A tryptophan sits in one of the loops that line the binding site on this target, a NUDIX hydrolase from Bacillota. The binder is a helical miniprotein of 64 residues.

Target sequence: MRMECALMSELIDLYNQDRQSLCRKVDRNAYLFQPNEFMMYVLAILENEEGKFLVTRRSLNKKWAAGAWEMPGGGAKSGETSEEAIQREVKEETNLDVQNGQVVYSYFNEDETRHDNYFVDIYRFKFDFKLSDVTLNAKESIDCKFVSLEELVTMHKDQPFLHFERIMKALQQKK

Starting binder: SLIEEVRDRFDSDEEYERFLREFEAFLEYAKVANGITGPFTPEELQALAERFVRRNLGLDLDRP

The two are predicted to dock like this:
């Protein structure tokens, strides 16, 4: 029996710890990452001209973390640069077209026991947009809003905000 | 095992049996994806089981 329908094949590129492509494509779901092999993820901090951040709320149809607040992001597909991946993820999740973003923070995660190695590039985009410019993918998100930094901290205290500590580190970086 | 520990997340025996068949198929696919011709080690099986459960039950919160 093949798992075609159950597992949607997704090819990703492998990278070393210096972020250089290993020129190998593997299945994201099934590949057991070896030492010094990493997948790329991206995350977007979308900031309006008032200095507020767009946050989106996970669909209630998700089995876990349903209704949790987060920022747009995901895994890079094979063949994508970091910037191409974040532009695609933002477009897919919010229908916003972004450019000229800057990676403001990056981190690695290595887990030899789980064979689960990745790095995340966190982008910051600042541009003039309104909540009415956002069109959510209803399969992924059920709500969105603008929040200040103080509101983000308060949200996290009430209900854990996904990737909070890493986002806070990204926002603390000097440009 | 982790696969047995999640039994109560399924509404029926039929749903759980389908989940088990999908897991067996996933393991066979994973052998090809990793170039493995023999049995998985216990560590590899645990990692694949955790990955399968997390993706099928939506538990992957550590990354975007």
């Amino acid at each position: 029996m093949r798992m075609e329908c159950a597992l949607m094949s997704e090819l990703i590129d492998l990278y070393n710890q210096d972020r250089q492509s290993l020129c190998r494509k593997v299945d994201r779901n099934a590949y057991l990452f070896q030492p010094n092999e990493f997948m790329m993820y991206v995350l977007a901090i979308l900031e309006n001209e008032e200095g507020k951040f767009l946050v989106t709320r996970r669909s209630l149809n998700k089995k876990w973390a349903a209704g949790a607040w987060e920022m747009p992001g995901g895994g890079a597909k094979s063949g994508e640069t970091s910037e191409e991946a974040i532009q695609r993820e933002v477009k897919e999740e919010t229908n916003l077209d972004v450019q000229n973003g800057q990676v403001v923070y990056s981190y690695f995660n290595e887990d030899e026991t789980r064979h689960d190695n990745y790095f995340v590039d966190i982008y910051r985009f600042k541009f003039d947009f309104k909540l009415s410019d956002v069109t959510l993918n209803a399969k992924e998100s059920i709500d969105c809003k603008f929040v200040s930094l103080e509101e983000l901290v308060t949200m996290h205290k009430d209900q854990p905000f996904l990737h909070f500590e890493r986002i806070m580190k990204a926002l603390q970086q000097k440009k | 095992s982790l696969i047995e520990e999640v039994r109560d997340r399924f509404d029926s025996d039929e749903e759980y049996e389908r989940f088990l068949r999908e897991f067996e198929a996933f393991l066979e696919y994973a052998k090809v994806a990793n170039g493995i011709t023999g049995p998985f080690t216990p560590e590899e099986l645990q990692a694949l089981a955790e990955r399968f459960v997390r993706r099928n039950l939506g538990l992957d919160l550590d990354r975007p």

All structures and binding changes here are a computational model's predictions, not observations. Each trial alters the template, meaning the best design so far, and its changes carry forward only where stated. Every change is to the binder.

## Trial 1

What's the verdict on A25G, Y29G, A47E and R63K?

Prediction: Unfavourable, with weaker binding. In helix 2, binder Y29 gives up its packing and its hydrogen bond to target D27. In the tail, lysine keeps none of R63's contacts with target Y41, D116, Y118 and H163. The pose shifts, and these losses seem to outweigh a new salt bridge from binder E47 to target R114.

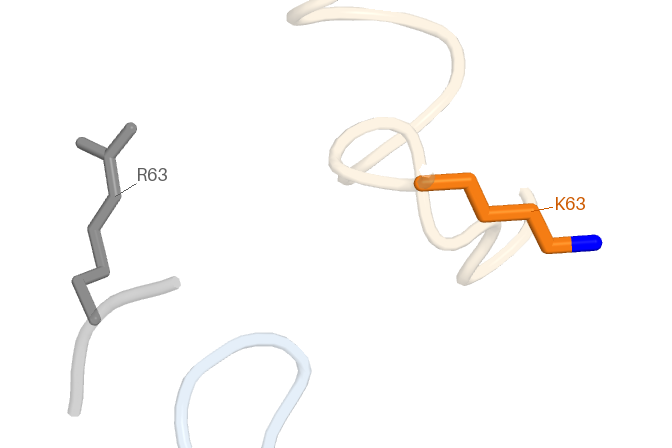
R63K, with no target residue near enough to draw; close-ups show old side chains gray, new ones orange and target residues blue. Only one of the repeated predictions is pictured each time, with dashes for its possible hydrogen bonds; some don't hold up in repeat predictions, and the text doesn't count them.

## Trial 2

Is the interaction likely to be reinforced by A25M, A30N, E50W and R63I?

Prediction: No, likely badly undermined, with no reliable pose. Tryptophan cannot replace binder E50's salt bridge to target R114, nor isoleucine R63's to target D116, though the blame cannot be assigned.

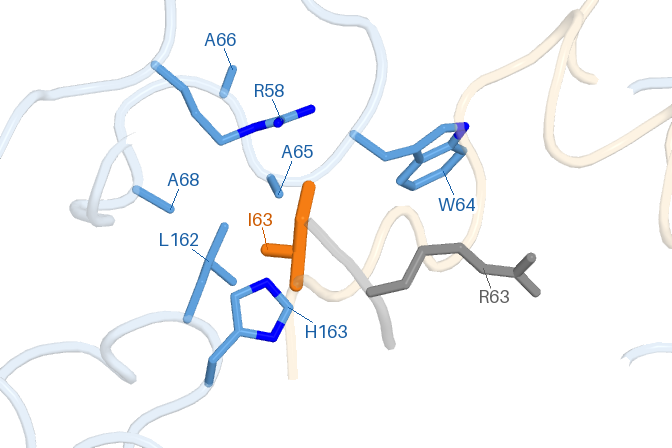
R63I on the earlier pose, with target W64, A65, L162 and H163.

## Trial 3

What happens to binding when the binder carries R9D, A33F, E43Q and L57F?

Prediction: It probably stays level. Binder F33 lies against target V26, D27 and Y31, and Q43 hydrogen-bonds to the backbone of target E112. However, the pose shifts and binder positions 9 and 57 leave target W64, so gains and losses may cancel.

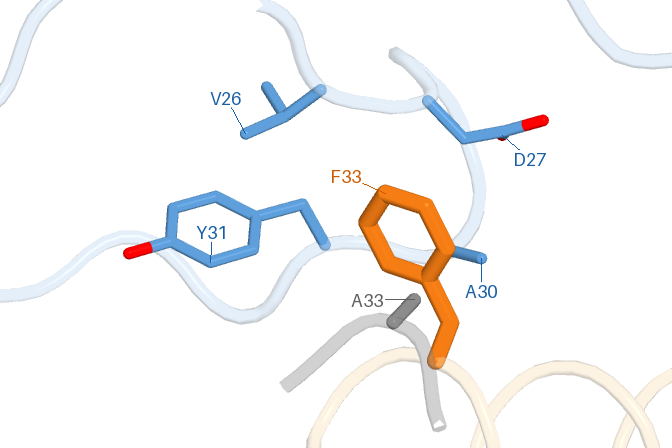
A33F with target V26, D27, A30 and Y31.

## Trial 4

What's the verdict on A25P, A33E, L57T and P64A?

Prediction: Neutral, with binding about unchanged. Alanine at the binder's tip loses proline's packing against target Y41, L43, G73 and V120. In the shifted pose, binder E33 may compensate by nestling against target Y31 and hydrogen-bonding to the backbone of target D27.

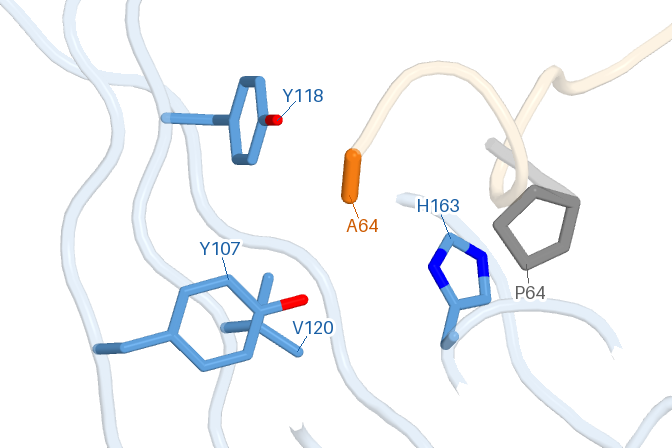
P64A, old binder on the new pose, with target Y107, Y118, V120 and H163.

## Trial 5

Is the interaction likely to be reinforced by F26D, R51D and R54Y?

Prediction: No, likely severely undermined, and the binder cannot be placed with confidence. Binder F26 rests on target M3 and A30 in the template, while R51, in helix 3, hydrogen-bonds to the backbone of target Y31, R114 and H115. Aspartate is poorly suited to either job, being neither hydrophobic nor a donor.

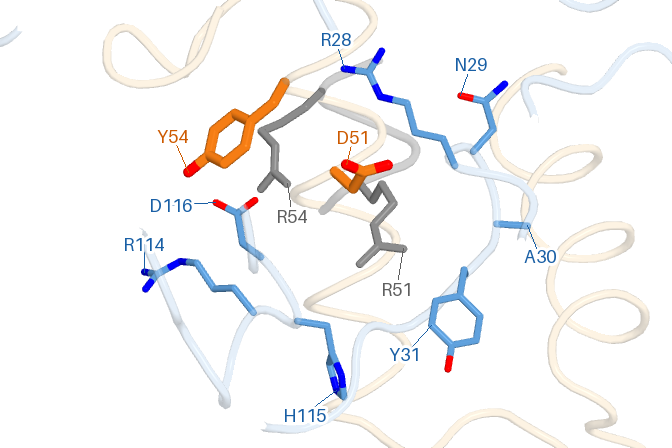
R51D and R54Y with target N29, Y31, R114, H115 and D116.

## Trial 6

What happens to binding when the binder carries P64F?

Prediction: It probably improves. The last residue keeps target Y41 and V120, trades L43 and G73 for Y118 and H163, and forms a backbone hydrogen bond with H163. A large ring plausibly fills this aromatic patch better than proline, even though binder R63 loses its packing there. This becomes the template.

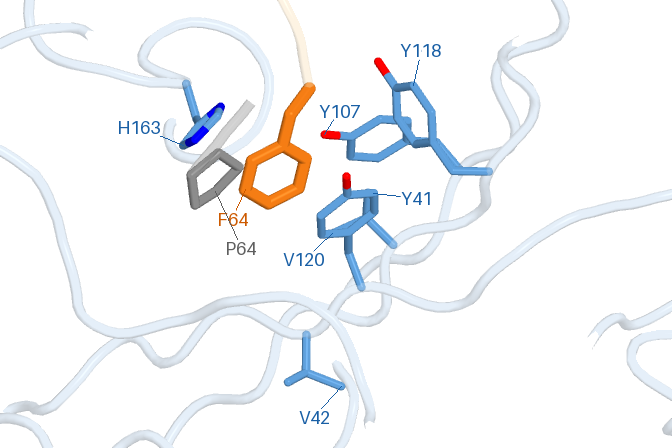
P64F, old binder on the new pose, with target Y41, Y118, V120 and H163.

## Trial 7

What's the verdict on A47G, L61F and F64H?

Prediction: Unfavourable, with much weaker binding. Binder H64 only grazes target H163, and G47 loses alanine's packing on target R114. As the pose shifts, binder F61 reaches target Y41 and H163, apparently without making up the loss. Histidine may be too polar for this patch.

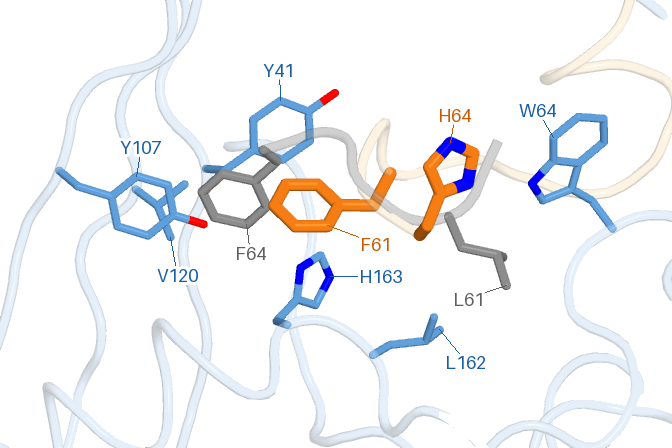
F64H and L61F, old binder on the new pose, with target Y41, W64, V120 and H163.

## Trial 8

Is the interaction likely to be reinforced by A33V, F40L, D60N and R63P?

Prediction: Yes, likely reinforced. Binder V33 packs against target A30 and Y31 where alanine hardly reached, and N60 makes a backbone-to-backbone hydrogen bond with target W64. Binder P63 also rests on W64, replacing an arginine whose charge lay close to target R114. Any of these may help, despite binder position 40 losing target L32. All four changes enter the template.

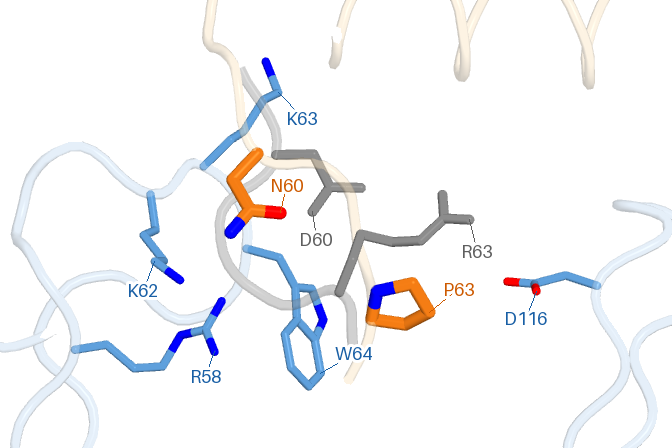
D60N and R63P, old binder on the new pose, with target K62, K63 and W64.

## Trial 9

What happens to binding when the binder carries R18A?

Prediction: It probably stays level. Neither side chain at this helix 2 position makes lasting contact with the target.

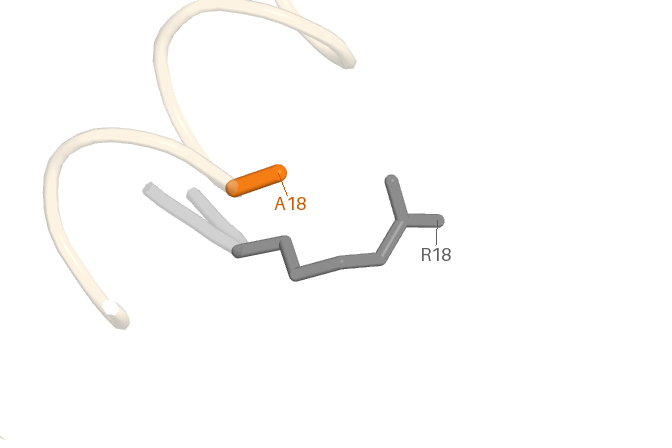
R18A, with no target residue near enough to draw.

## Trial 10

What's the verdict on R51K?

Prediction: Neutral, with binding about unchanged. Lysine drops arginine's hydrogen bonds to the target backbone but forms a salt bridge with target D116, as does binder R54. A long, positive side chain seems to have more than one way to fit here.

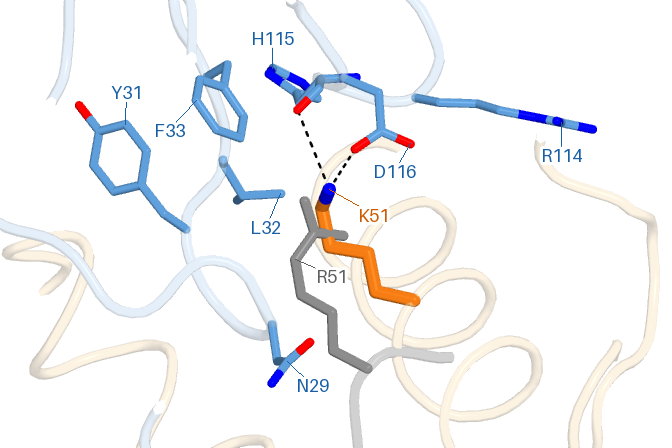
R51K with target Y31, R114, H115 and D116.

## Trial 11

Is the interaction likely to be reinforced by A25W, Y29T, N34K and N60E?

Prediction: No, likely badly undermined, and no dependable pose emerges. The changes remove binder Y29, which bonds to target D27, and binder N34, whose compact amide bonds to the backbone of target A30 and L32. Threonine may be too short for the first role and lysine too long for the second.

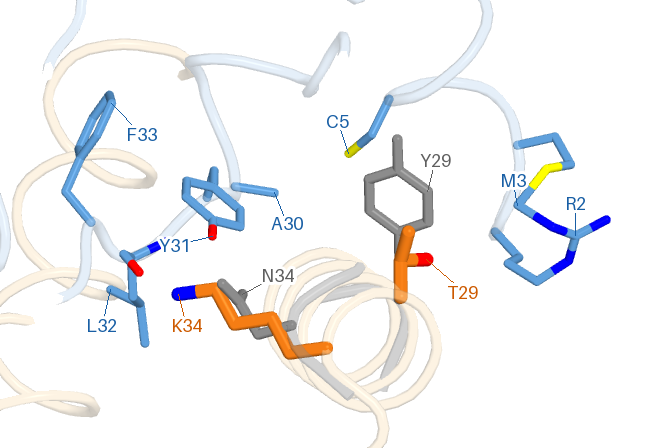
Y29T and N34K on the earlier pose, with target C5, A30, Y31 and L32.

## Trial 12

What happens to binding when the binder carries N34E, E44I and R51K?

Prediction: It probably deteriorates sharply, leaving the pose uncertain. R51K is tolerated alone, so suspicion falls on the other two changes, both beside target L32, or on the combination. Unlike binder N34, glutamate cannot donate side-chain hydrogen bonds to the target backbone.

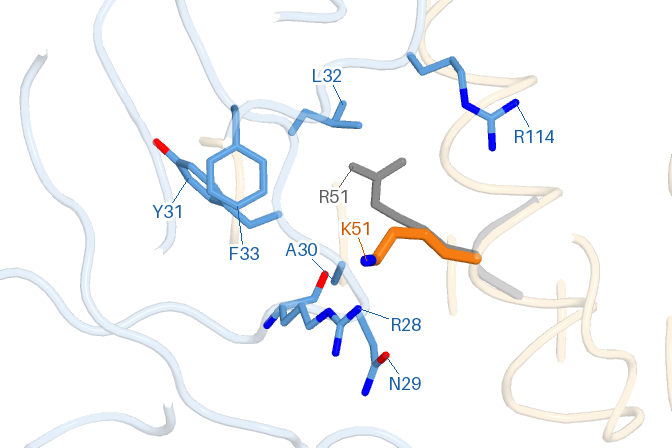
R51K on the earlier pose, with target N29, A30, Y31 and R114.

## Trial 13

What's the verdict on E50K, R51A, L61M and P63K?

Prediction: Unfavourable, with far weaker binding. Binder K50 turns a salt bridge with target R114 into a meeting of like charges, and A51 loses arginine's hydrogen bonds. The pose shifts, and binder positions 61 and 63 loosen from target K63 and W64. Each could contribute.

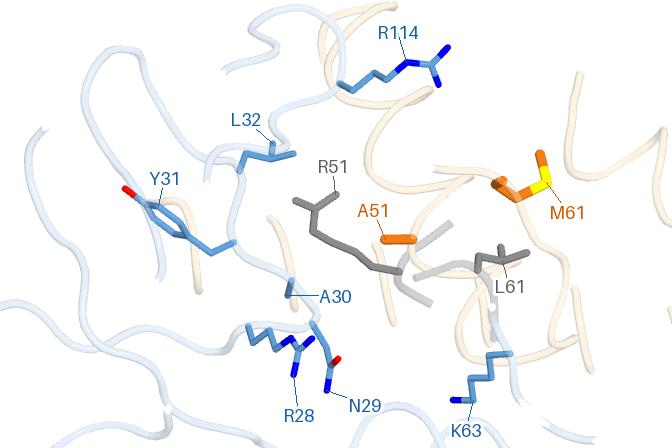
R51A and L61M with target N29, Y31, K63 and R114.

## Trial 14

Is the interaction likely to be reinforced by R21D, R55V and D62T?

Prediction: Yes, likely reinforced. Binder V55 keeps target N29 but loses M8, T62 exchanges a salt bridge with target R28 for packing on R114, and position 21 stays clear of the target. Binder R54 gains a hydrogen bond to target N29, and F64 a backbone one to target R28. These indirect gains may explain the result. All three changes join the template.

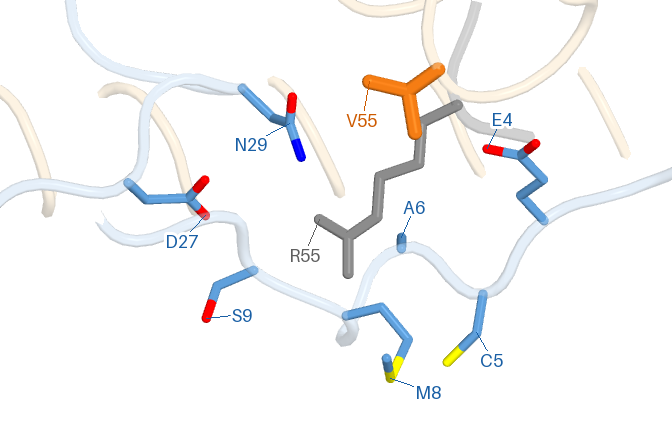
R55V with target M8, D27 and N29.

## Trial 15

What happens to binding when the binder carries R9M, F19Y, I36M and L48A?

Prediction: It probably deteriorates greatly. Binder A48 is too small to keep leucine's hold on target A30 and L32, and the hydrogen bonds to target N29 and R28 just gained disappear. The other three positions have little or no target contact, making L48A the leading suspect.

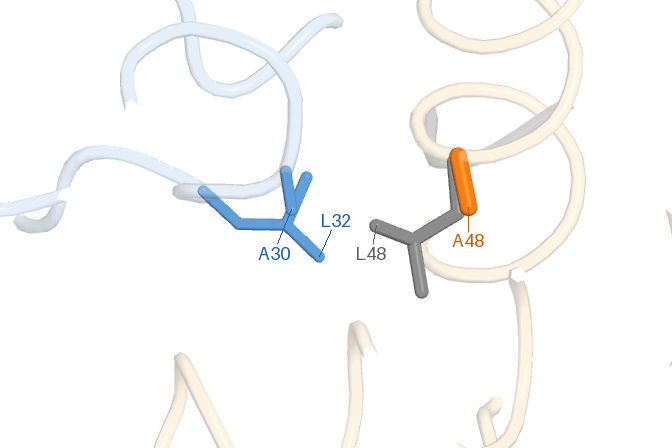
L48A with target A30 and L32.

## Trial 16

What's the verdict on F10I, F19N, A30G and R51G?

Prediction: Unfavourable, with much weaker binding. Glycine loses binder R51's hydrogen bonds and offers no charge in exchange, while binder A47, E50 and T62 stop packing on target R114. The binder's two phenylalanines have no lasting target contact, but replacing them could disturb its fold.

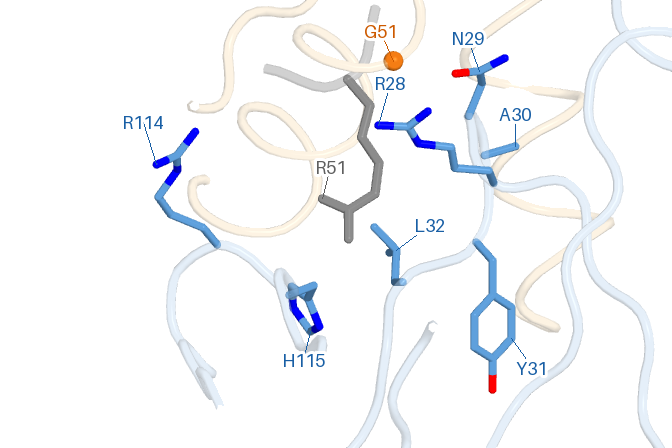
R51G with target N29, Y31, R114 and H115.

## Trial 17

Is the interaction likely to be reinforced by F10Y, E44D, L59R and P63R?

Prediction: No, likely undermined. Binder D44 gains a hydrogen bond to target H115, and R59 moves from target K63 to R58 and E140, while R63 makes only glancing contacts. The pose shifts and binder R51 loses its bond to the backbone of target R114, which may outweigh the gains.

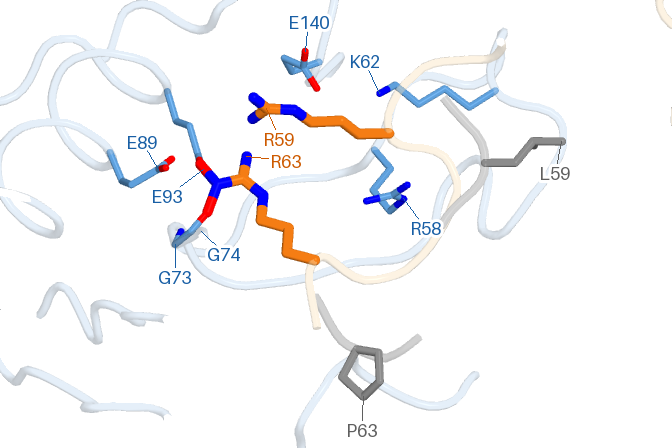
P63R and L59R, old binder on the new pose, with target R58, K62 and E140.

## Trial 18

What happens to binding when the binder carries Y29R, L48F, L57K and L61R?

Prediction: It probably deteriorates sharply. Binder R29 forms a salt bridge with target D27, but positions 29 and 48 both lose target A30. Binder E43, E44 and A47 also lose their packing on the target, so the added charge pairing apparently cannot offset a looser fit.

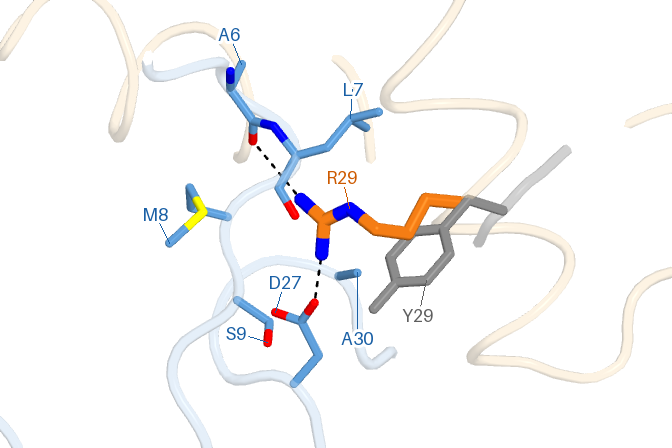
Y29R with target L7, D27 and A30.

## What this target wants

The best design is the template from trial 14, carrying R21D, A33V, F40L, R55V, D60N, D62T, R63P and P64F. It is predicted to bind far better than the start, with a confidently modelled interface.

Final binder: SLIEEVRDRFDSDEEYERFLDEFEAFLEYAKVVNGITGPLTPEELQALAERFVRVNLGLNLTPF

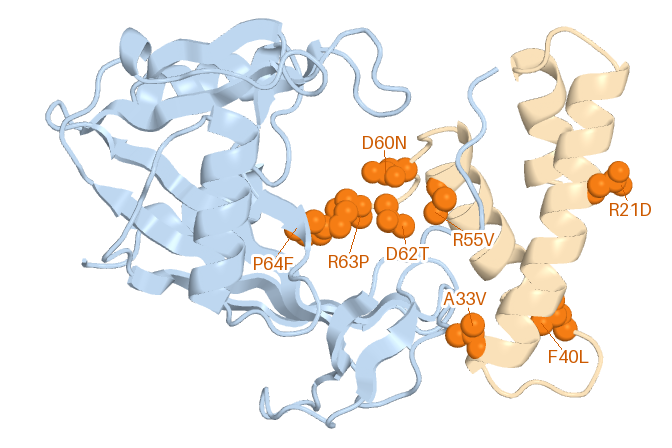
The final complex, target pale blue and binder pale orange, with changed side chains as orange spheres.

The predictions favour phenylalanine at binder position 64, against target Y41, L43, Y118, V120 and H163. This is the only gain traced to a single change.

Around the target's N29 to L32 loop, they favour close packing from binder F26, Y29, V33 and L48, with Y29 bonding to target D27 and N34 to the loop's backbone. Binder position 51 suits arginine or lysine, and position 50 an acid facing target R114. Most of these preferences are inferred from grouped changes.

The predictions argue against shrinking binder positions 48 and 51, putting a charge at 34, or facing target R114 with a positive side chain. New salt bridges appear to be a poor trade for lost packing.